# Fitting a minibinder to an acidic site on a YopX domain

Carboxylates are hard to cover: a binder that strips away their water must offer charges or hydrogen bonds in return. This site, on a YopX protein domain-containing protein from Bacillota, has many, including E10, E28, D33, D55, D56 and E59, mingled with aromatics such as F30, Y39 and Y61. An 83-residue minibinder meets it with its first helix and a loop.

All structures and outcomes here are computed predictions, not assay measurements. Each mutant is made from, and compared with, the best design so far, called the incumbent. Mutations are always in the binder.

Target sequence: MKTIDVFQCELNKTIPLEYIGSVKYIGESFGVDSLTNDYEYNIVKDDNGDLKVVDDSEEDYLYDLMNPRPTNNSSLGGKFYYVDDPDGILANVGIEEYNN

Starting binder: GLIPVPLTFEEYRHARRIAAKVKRWLKDDYGIDVVSFTFKVYEDDNGDEILIVDYIDVNGRIILVSVNLDKPRRKPTILAIIN

Here is the predicted structure of the unmutated complex.
């Protein structure tokens, strides 16, 4: 099991979380909380088994992996494409491969 | 004026996420490499919450930025760059 250190602002330190893969975000910047167009983000699994995005804040947050957008619909958001998926987990969720 | 707004932890965490996103914008659009930042939230005359962030770059410059938290589609405004 590969882990990466992920910042936890409540604790003011990093903790190791299971690394699942990485995605590129294509979509609106500034309309989705901490996602920037054309940036890559690590996907981790927390202690509850939830897949979370290590976003611009460097913390893991829960996103709708198939439709990342703000819950209040202030933005159309965008889409994730996987860049690294060593165990096929992101593909199994339905995330398409980044090929461009 | 601006009236200070006390934040819950969840509001603090949300504001920090926005400040971190703006850090990437400063790098991408202005070539500014931020090493640290602090922030506070204020209420303006219209009742909008305004995030004010003090960024410190690798050269010791202070970059002051405002973000209207109630209008998330607006770009941030650089208020000052202090050498």
């Amino acid at each position: 099991m590969k882990t990466i250190d992920v910042f936890q602002c409540e604790l003011n330190k990093t903790i190791p979380l299971e690394y699942i893969g990485s995605v590129k975000y294509i979509g609106e910047s500034f309309g989705v909380d901490s996602l920037t167009n054309d940036y890559e983000y690590n996907i981790v699994k927390d202690d509850n088994g939830d897949l979370k995005v290590v976003d611009d804040s460097e913390e893991d947050y829960l996103y709708d992996l198939m439709n990342p957008r703000p819950t209040n619909n202030s933005s159309l958001g965008g889409k994730f494409y996987y860049v690294d998926d060593p165990d096929g987990i992101l593909a199994n969720v339905g995330i398409e491969e980044y090929n461009n | 004026g601006l009236i200070p707004v006390p934040l819950t932890f969840e509001e603090y965490r949300h504001a920090r996420r926005i400040a971190a996103k703006v850090k990437r914008w400063l790098k991408d659009d202005y070539g500014i490499d931020v090493v640290s930042f602090t922030f506070k939230v204020y209420e303006d005359d219209n009742g909008d919450e305004i995030l004010i962030v003090d960024y410190i770059d690798v050269n010791g410059r202070i970059i002051l930025v405002s973000v209207n938290l109630d209008k998330p589609r607006r770009k941030p405004t650089i208020l000052a760059i202090i050498n």

## 1. What does R24V do?

Predicted affinity decreases sharply, and the mutant finds no reliable pose. On the helix, R24 lies against the target's Y39 and forms a salt bridge with its D56. Short, uncharged valine probably can do neither.

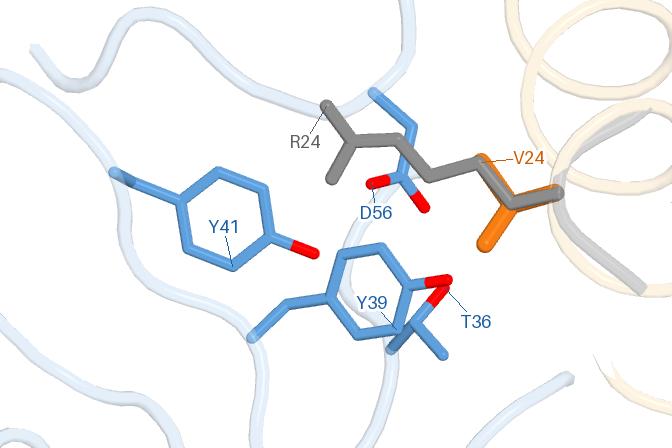
R24V overlaid on the incumbent's pose near T36, Y39, Y41 and D56, with the old side chain gray, the new one orange and target residues blue. Only one of the repeated predictions is pictured each time, with dashes for its possible hydrogen bonds; a bond that most other predictions lack is treated as absent in the text.

## 2. How does A20Y fare?

It outperforms the starting design in silico and becomes the incumbent. Alanine at this helix position touches only the target's S57, while tyrosine also covers D56, plausibly filling spare room. Binder K21 loses contact with D56, but R24 gains the target's T36 and K75 its F30.

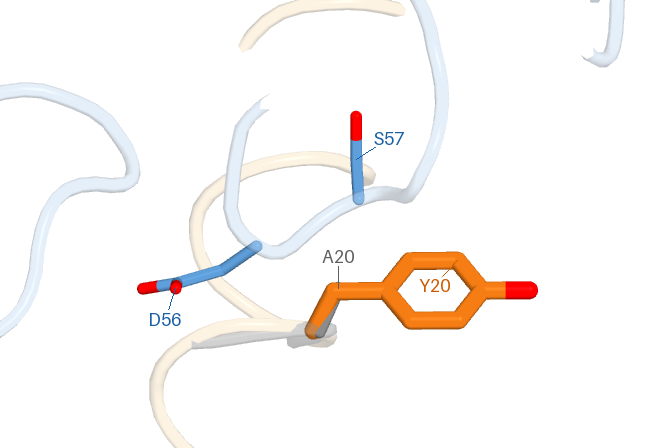
A20Y beside the target's D56 and S57.

## 3. What follows from F9M, R13K and N59K together?

The modelled interface improves, and all three are kept. Early in the helix, R13 pairs with the target's E59; lysine pairs with E10 instead, adds contact with C9 and stays against Y61. Methionine at position 9 keeps the target's E10 but gives up C9. Binder loop position 59 makes no lasting contact either way, and R24 gains a hydrogen bond to the target's Y41. This mutant alone cannot apportion the credit.

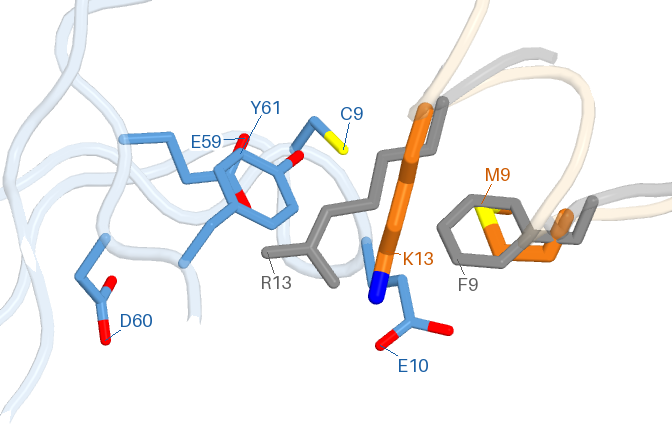
R13K and F9M with the target's C9, E10, E59, D60 and Y61.

## 4. What comes of combining M9Y, W25A and D29E?

The predicted effect is strongly negative, with no dependable binding mode. In the incumbent's helix, M9 touches the target's E10, W25 rests on its F30, and D29 has no steady partner. Removing tryptophan's large ring is a plausible cause, though not an isolated one.

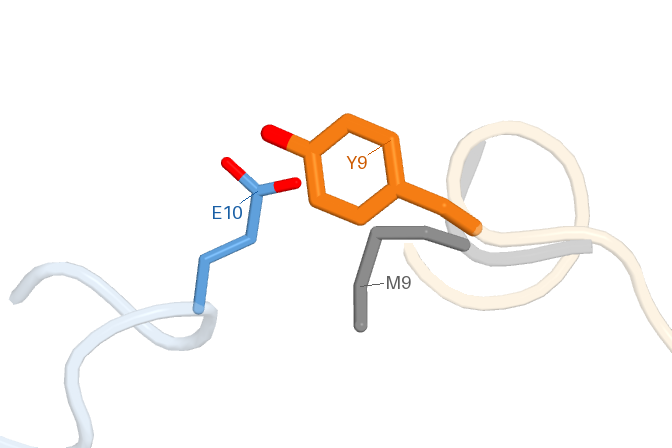
M9Y overlaid on the incumbent's pose, near the target's E10.

## 5. What about W25F, R73Y and P76M?

This mutant underperforms badly in silico, and its placement is uncertain. W25 and the loop's P76 both lean on the target's F30, while R73 pairs with its E28 and hydrogen-bonds to its S74 backbone. A smaller ring, a lost charge or a looser loop could each be responsible.

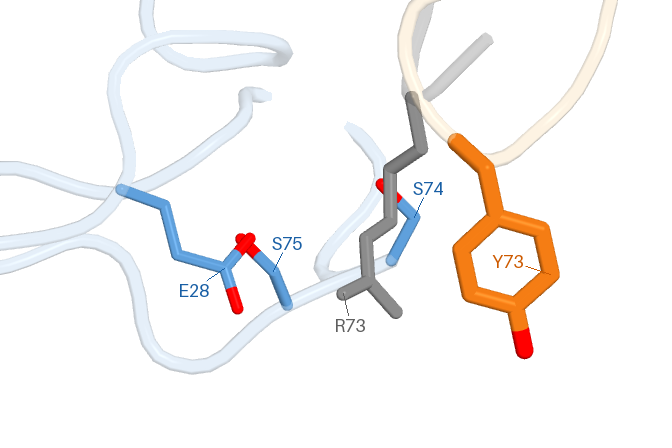
R73Y overlaid on the incumbent's pose, with the target's E28, S74 and S75.

## 6. How does the interface respond to D28M?

The modelled interface deteriorates greatly. Late in the helix, D28 hydrogen-bonds to the target's Y39. Methionine touches both Y39 and T36 but loses that bond, which extra packing apparently cannot replace. Binder K21 also loses its bond to the target's D33 backbone, and K75 leaves F30.

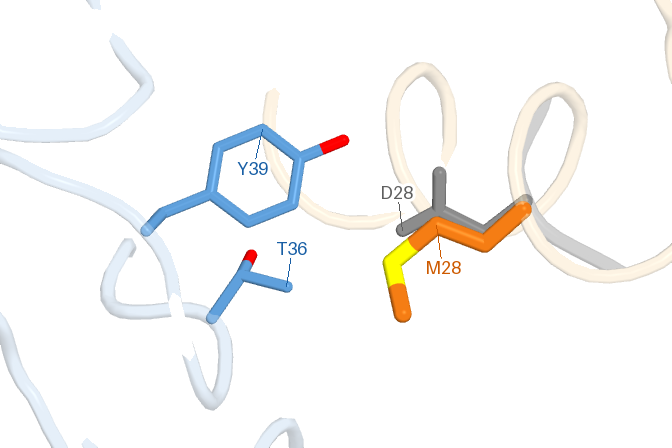
D28M beside the target's T36 and Y39.

## 7. What is the effect of H14Y?

Predicted affinity decreases steeply, and no convincing pose emerges. From the helix, H14 only grazes the target's D33, so the contacts do not explain a drop this large.

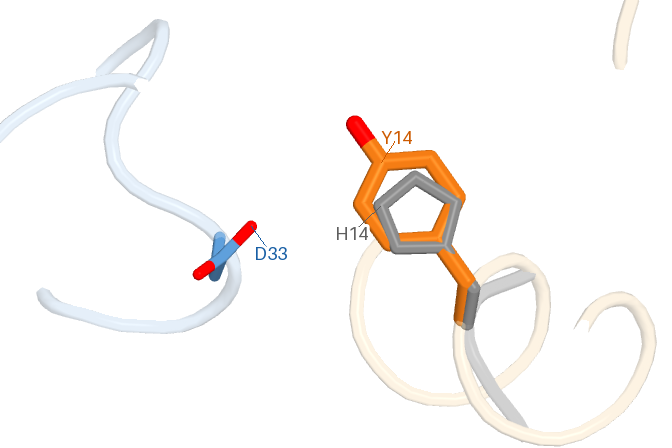
H14Y overlaid on the incumbent's pose, near the target's D33.

## 8. What happens with W25Y?

The predicted effect is heavily negative, leaving the binder without a settled position. This time the residue against the target's F30 changes alone. Tyrosine is aromatic but smaller, with an exposed hydroxyl, so tryptophan's broad face seems to matter.

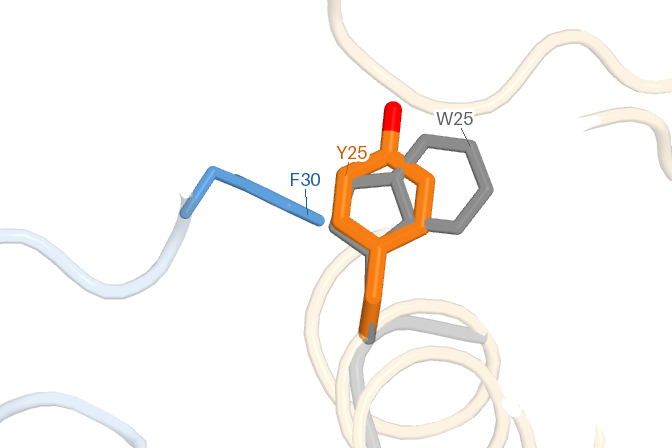
W25Y overlaid on the incumbent's pose, beside the target's F30.

## 9. Where does R74E lead?

The mutant underperforms in silico. Either residue at this loop position merely brushes the target's F30, though binder R24 loses its hydrogen bond to the target's Y41. Reversing a charge near an acidic surface may cost attraction, but no direct contact shows this.

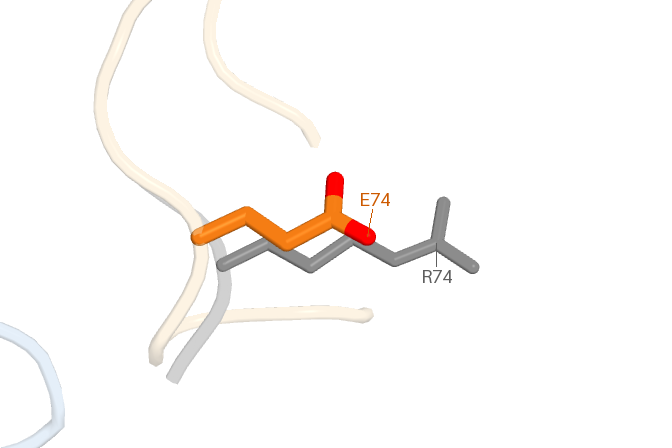
R74E, with no target residue close enough to draw.

## 10. How do D28A and P76R fare as a pair?

Predicted affinity decreases greatly, and the complex is poorly defined. Alanine cannot make D28's hydrogen bond to the target's Y39, and arginine replaces a rigid proline lying on its F30. The first loss echoes D28M, but either could be to blame.

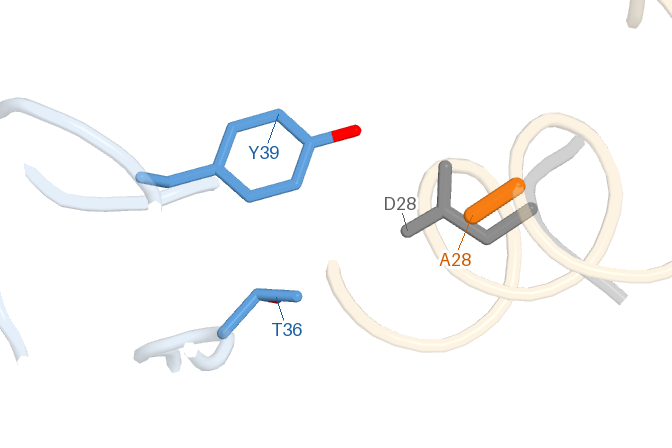
D28A overlaid on the incumbent's pose, near the target's T36 and Y39.

## 11. What do K21R, R73K and K75R do?

Although every charge is preserved, the modelled interface deteriorates severely and no trustworthy pose remains. K21 reaches from the helix to bond with the target's backbone at S29 and D33. In the binder's loop, R73 pairs with the target's E28 and K75 touches its F30. Side-chain shape presumably matters in at least one of these places.

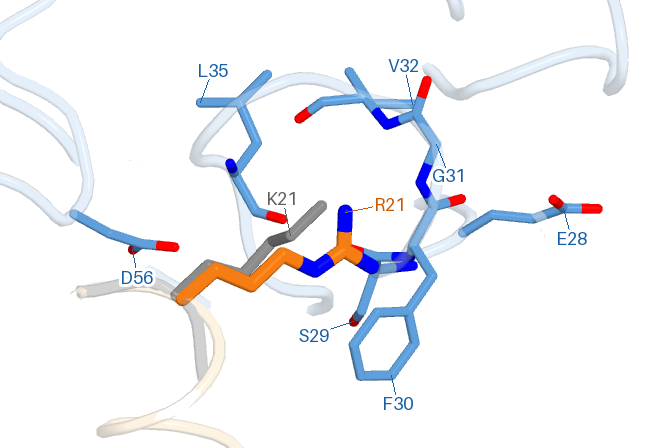
K21R overlaid on the incumbent's pose, with the target's E28 through V32, L35 and D56.

## 12. How does I18N compare with the incumbent?

It underperforms by a wide margin in silico and cannot be placed with confidence. I18 sits against the target's D33. Asparagine is more polar and less suited to a helix, so it may weaken both that packing and the binder's fold.

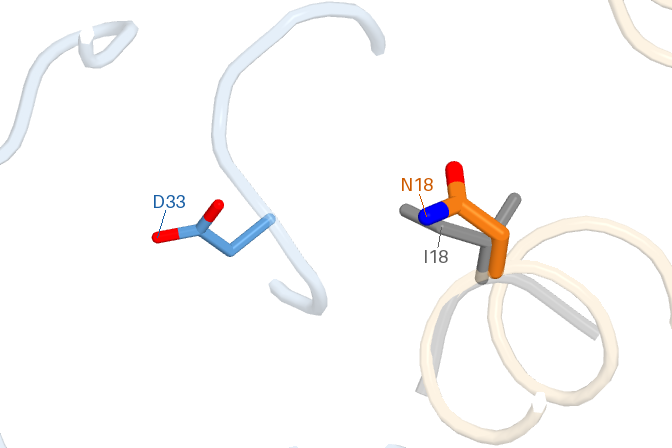
I18N overlaid on the incumbent's pose, beside the target's D33.

## 13. What does K13R change?

The predicted effect is strongly negative. Arginine keeps the salt bridge to the target's E10 but loses lysine's contacts with C9 and Y61. Binder M9 also comes off E10, and R16 off C9. The slimmer lysine seems to fit better, suggesting that it contributes to the third mutant's gain.

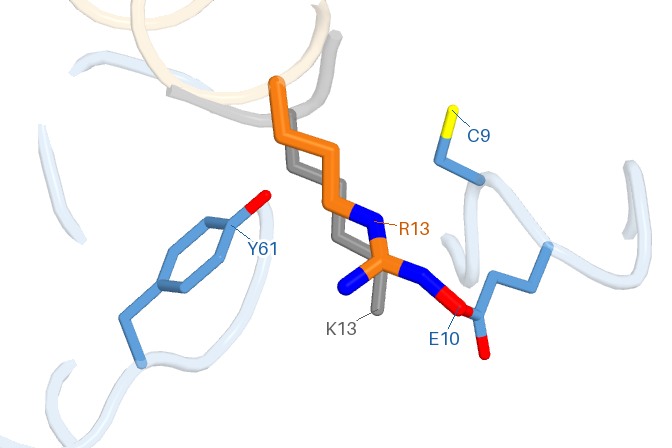
K13R with the target's C9, E10 and Y61.

## 14. What happens when H14Y and R74E are combined?

Predicted affinity increases, and the pair enters the incumbent. Y14 now rests against the target's D33, which histidine only skims, while E74 still hardly meets its F30. Each mutation alone underperforms in silico, so the gain belongs to the combination. The contacts do not reveal why.

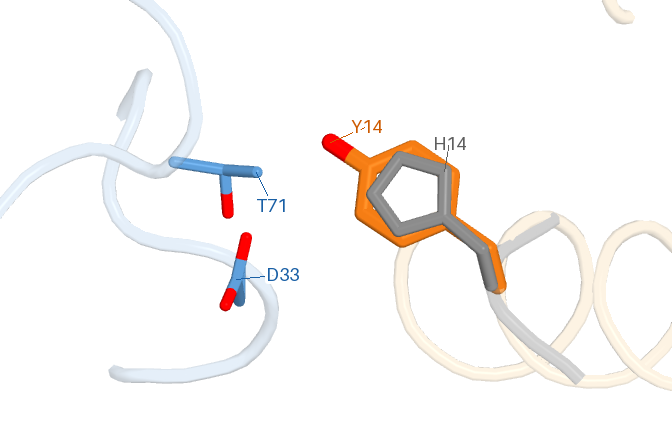
H14Y beside the target's D33 and T71.

## 15. What results from Y12V, K13N and K21S?

The modelled interface deteriorates drastically, with no credible docking. Y12 has no steady target contact, but K13 pairs with the target's E10 and K21 bonds to its S29 and D33 backbone. Shorter, neutral replacements probably cannot reach these partners, though the three effects are inseparable here.

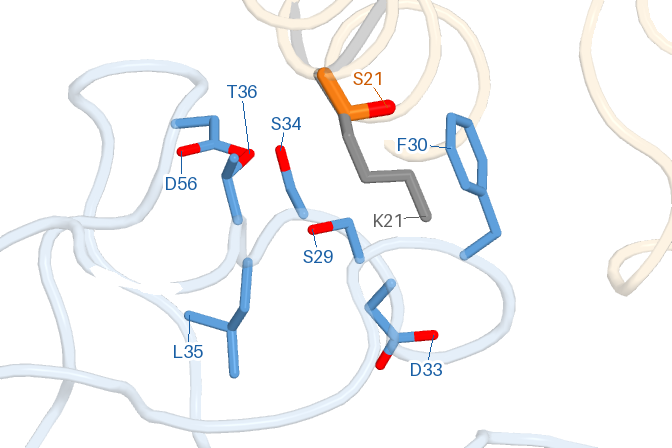
K21S overlaid on the incumbent's pose, with the target's S29, F30, D33 through T36, and D56.

## 16. How do R16I and E74A fare?

Predicted affinity decreases sharply, and the binder adopts a different pose. From the helix, R16 lies on the target's F7 and C9 and pairs with its E59. Neither new residue holds a steady contact. Losing R16 looks the likelier cause, but position 74 has already mattered despite scant contact.

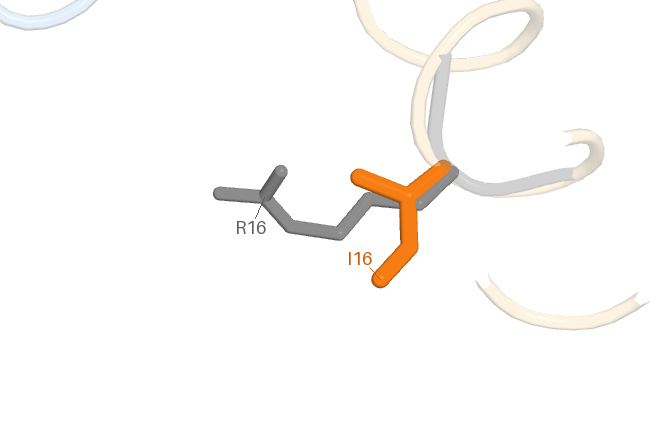
R16I with the old binder overlaid on the new pose, and no target residue close enough to draw.

## 17. What does Y20Q do?

The mutant underperforms heavily in silico and lacks a well-defined pose. Tyrosine covers the target's D56 and S57, and flexible, polar glutamine may fit there poorly. Since the original alanine supports a pose, losing the ring is probably not the whole explanation.

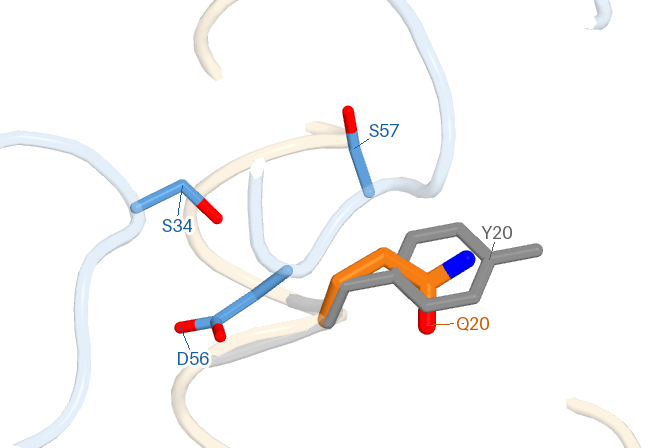
Y20Q overlaid on the incumbent's pose, near the target's S34, D56 and S57.

## What does this target want from a binder?

The best design is mutant 14, carrying F9M, R13K, H14Y, A20Y, N59K and R74E. It far outperforms the start in silico, with a confidently modelled interface.

Final binder: GLIPVPLTMEEYKYARRIAYKVKRWLKDDYGIDVVSFTFKVYEDDNGDEILIVDYIDVKGRIILVSVNLDKPREKPTILAIIN

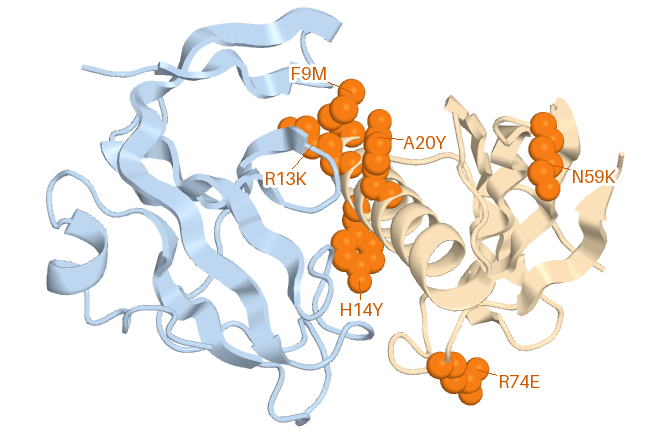
The final complex, with the target pale blue, the binder pale orange and side chains changed from the start as orange spheres.

The predictions favor a helix whose long, positive side chains each meet a particular target acid: K13 with E10, R16 with E59, R24 with D56, and R17, never mutated here, with D33 and D55. Binder K21 bonds to the target's backbone, and D28 supplies a hydrogen-bond acceptor for the target's Y39.

Between these, the models prefer substantial packing groups: Y20 over the target's D56 and S57, I18 against its D33, and W25 on its F30. The binder's loop adds K75 and P76 against F30 and R73 opposite E28, although these are changed only in combinations. Y14 is favored together with E74, but neither alone.

The predictions argue against trading the polar anchors at binder positions 24 and 28 for hydrophobic residues, or putting smaller, more polar groups at 18, 20 and 25. Even the conservative K13R and W25Y carry large predicted costs, so matching charge or aromaticity appears insufficient without the right shape.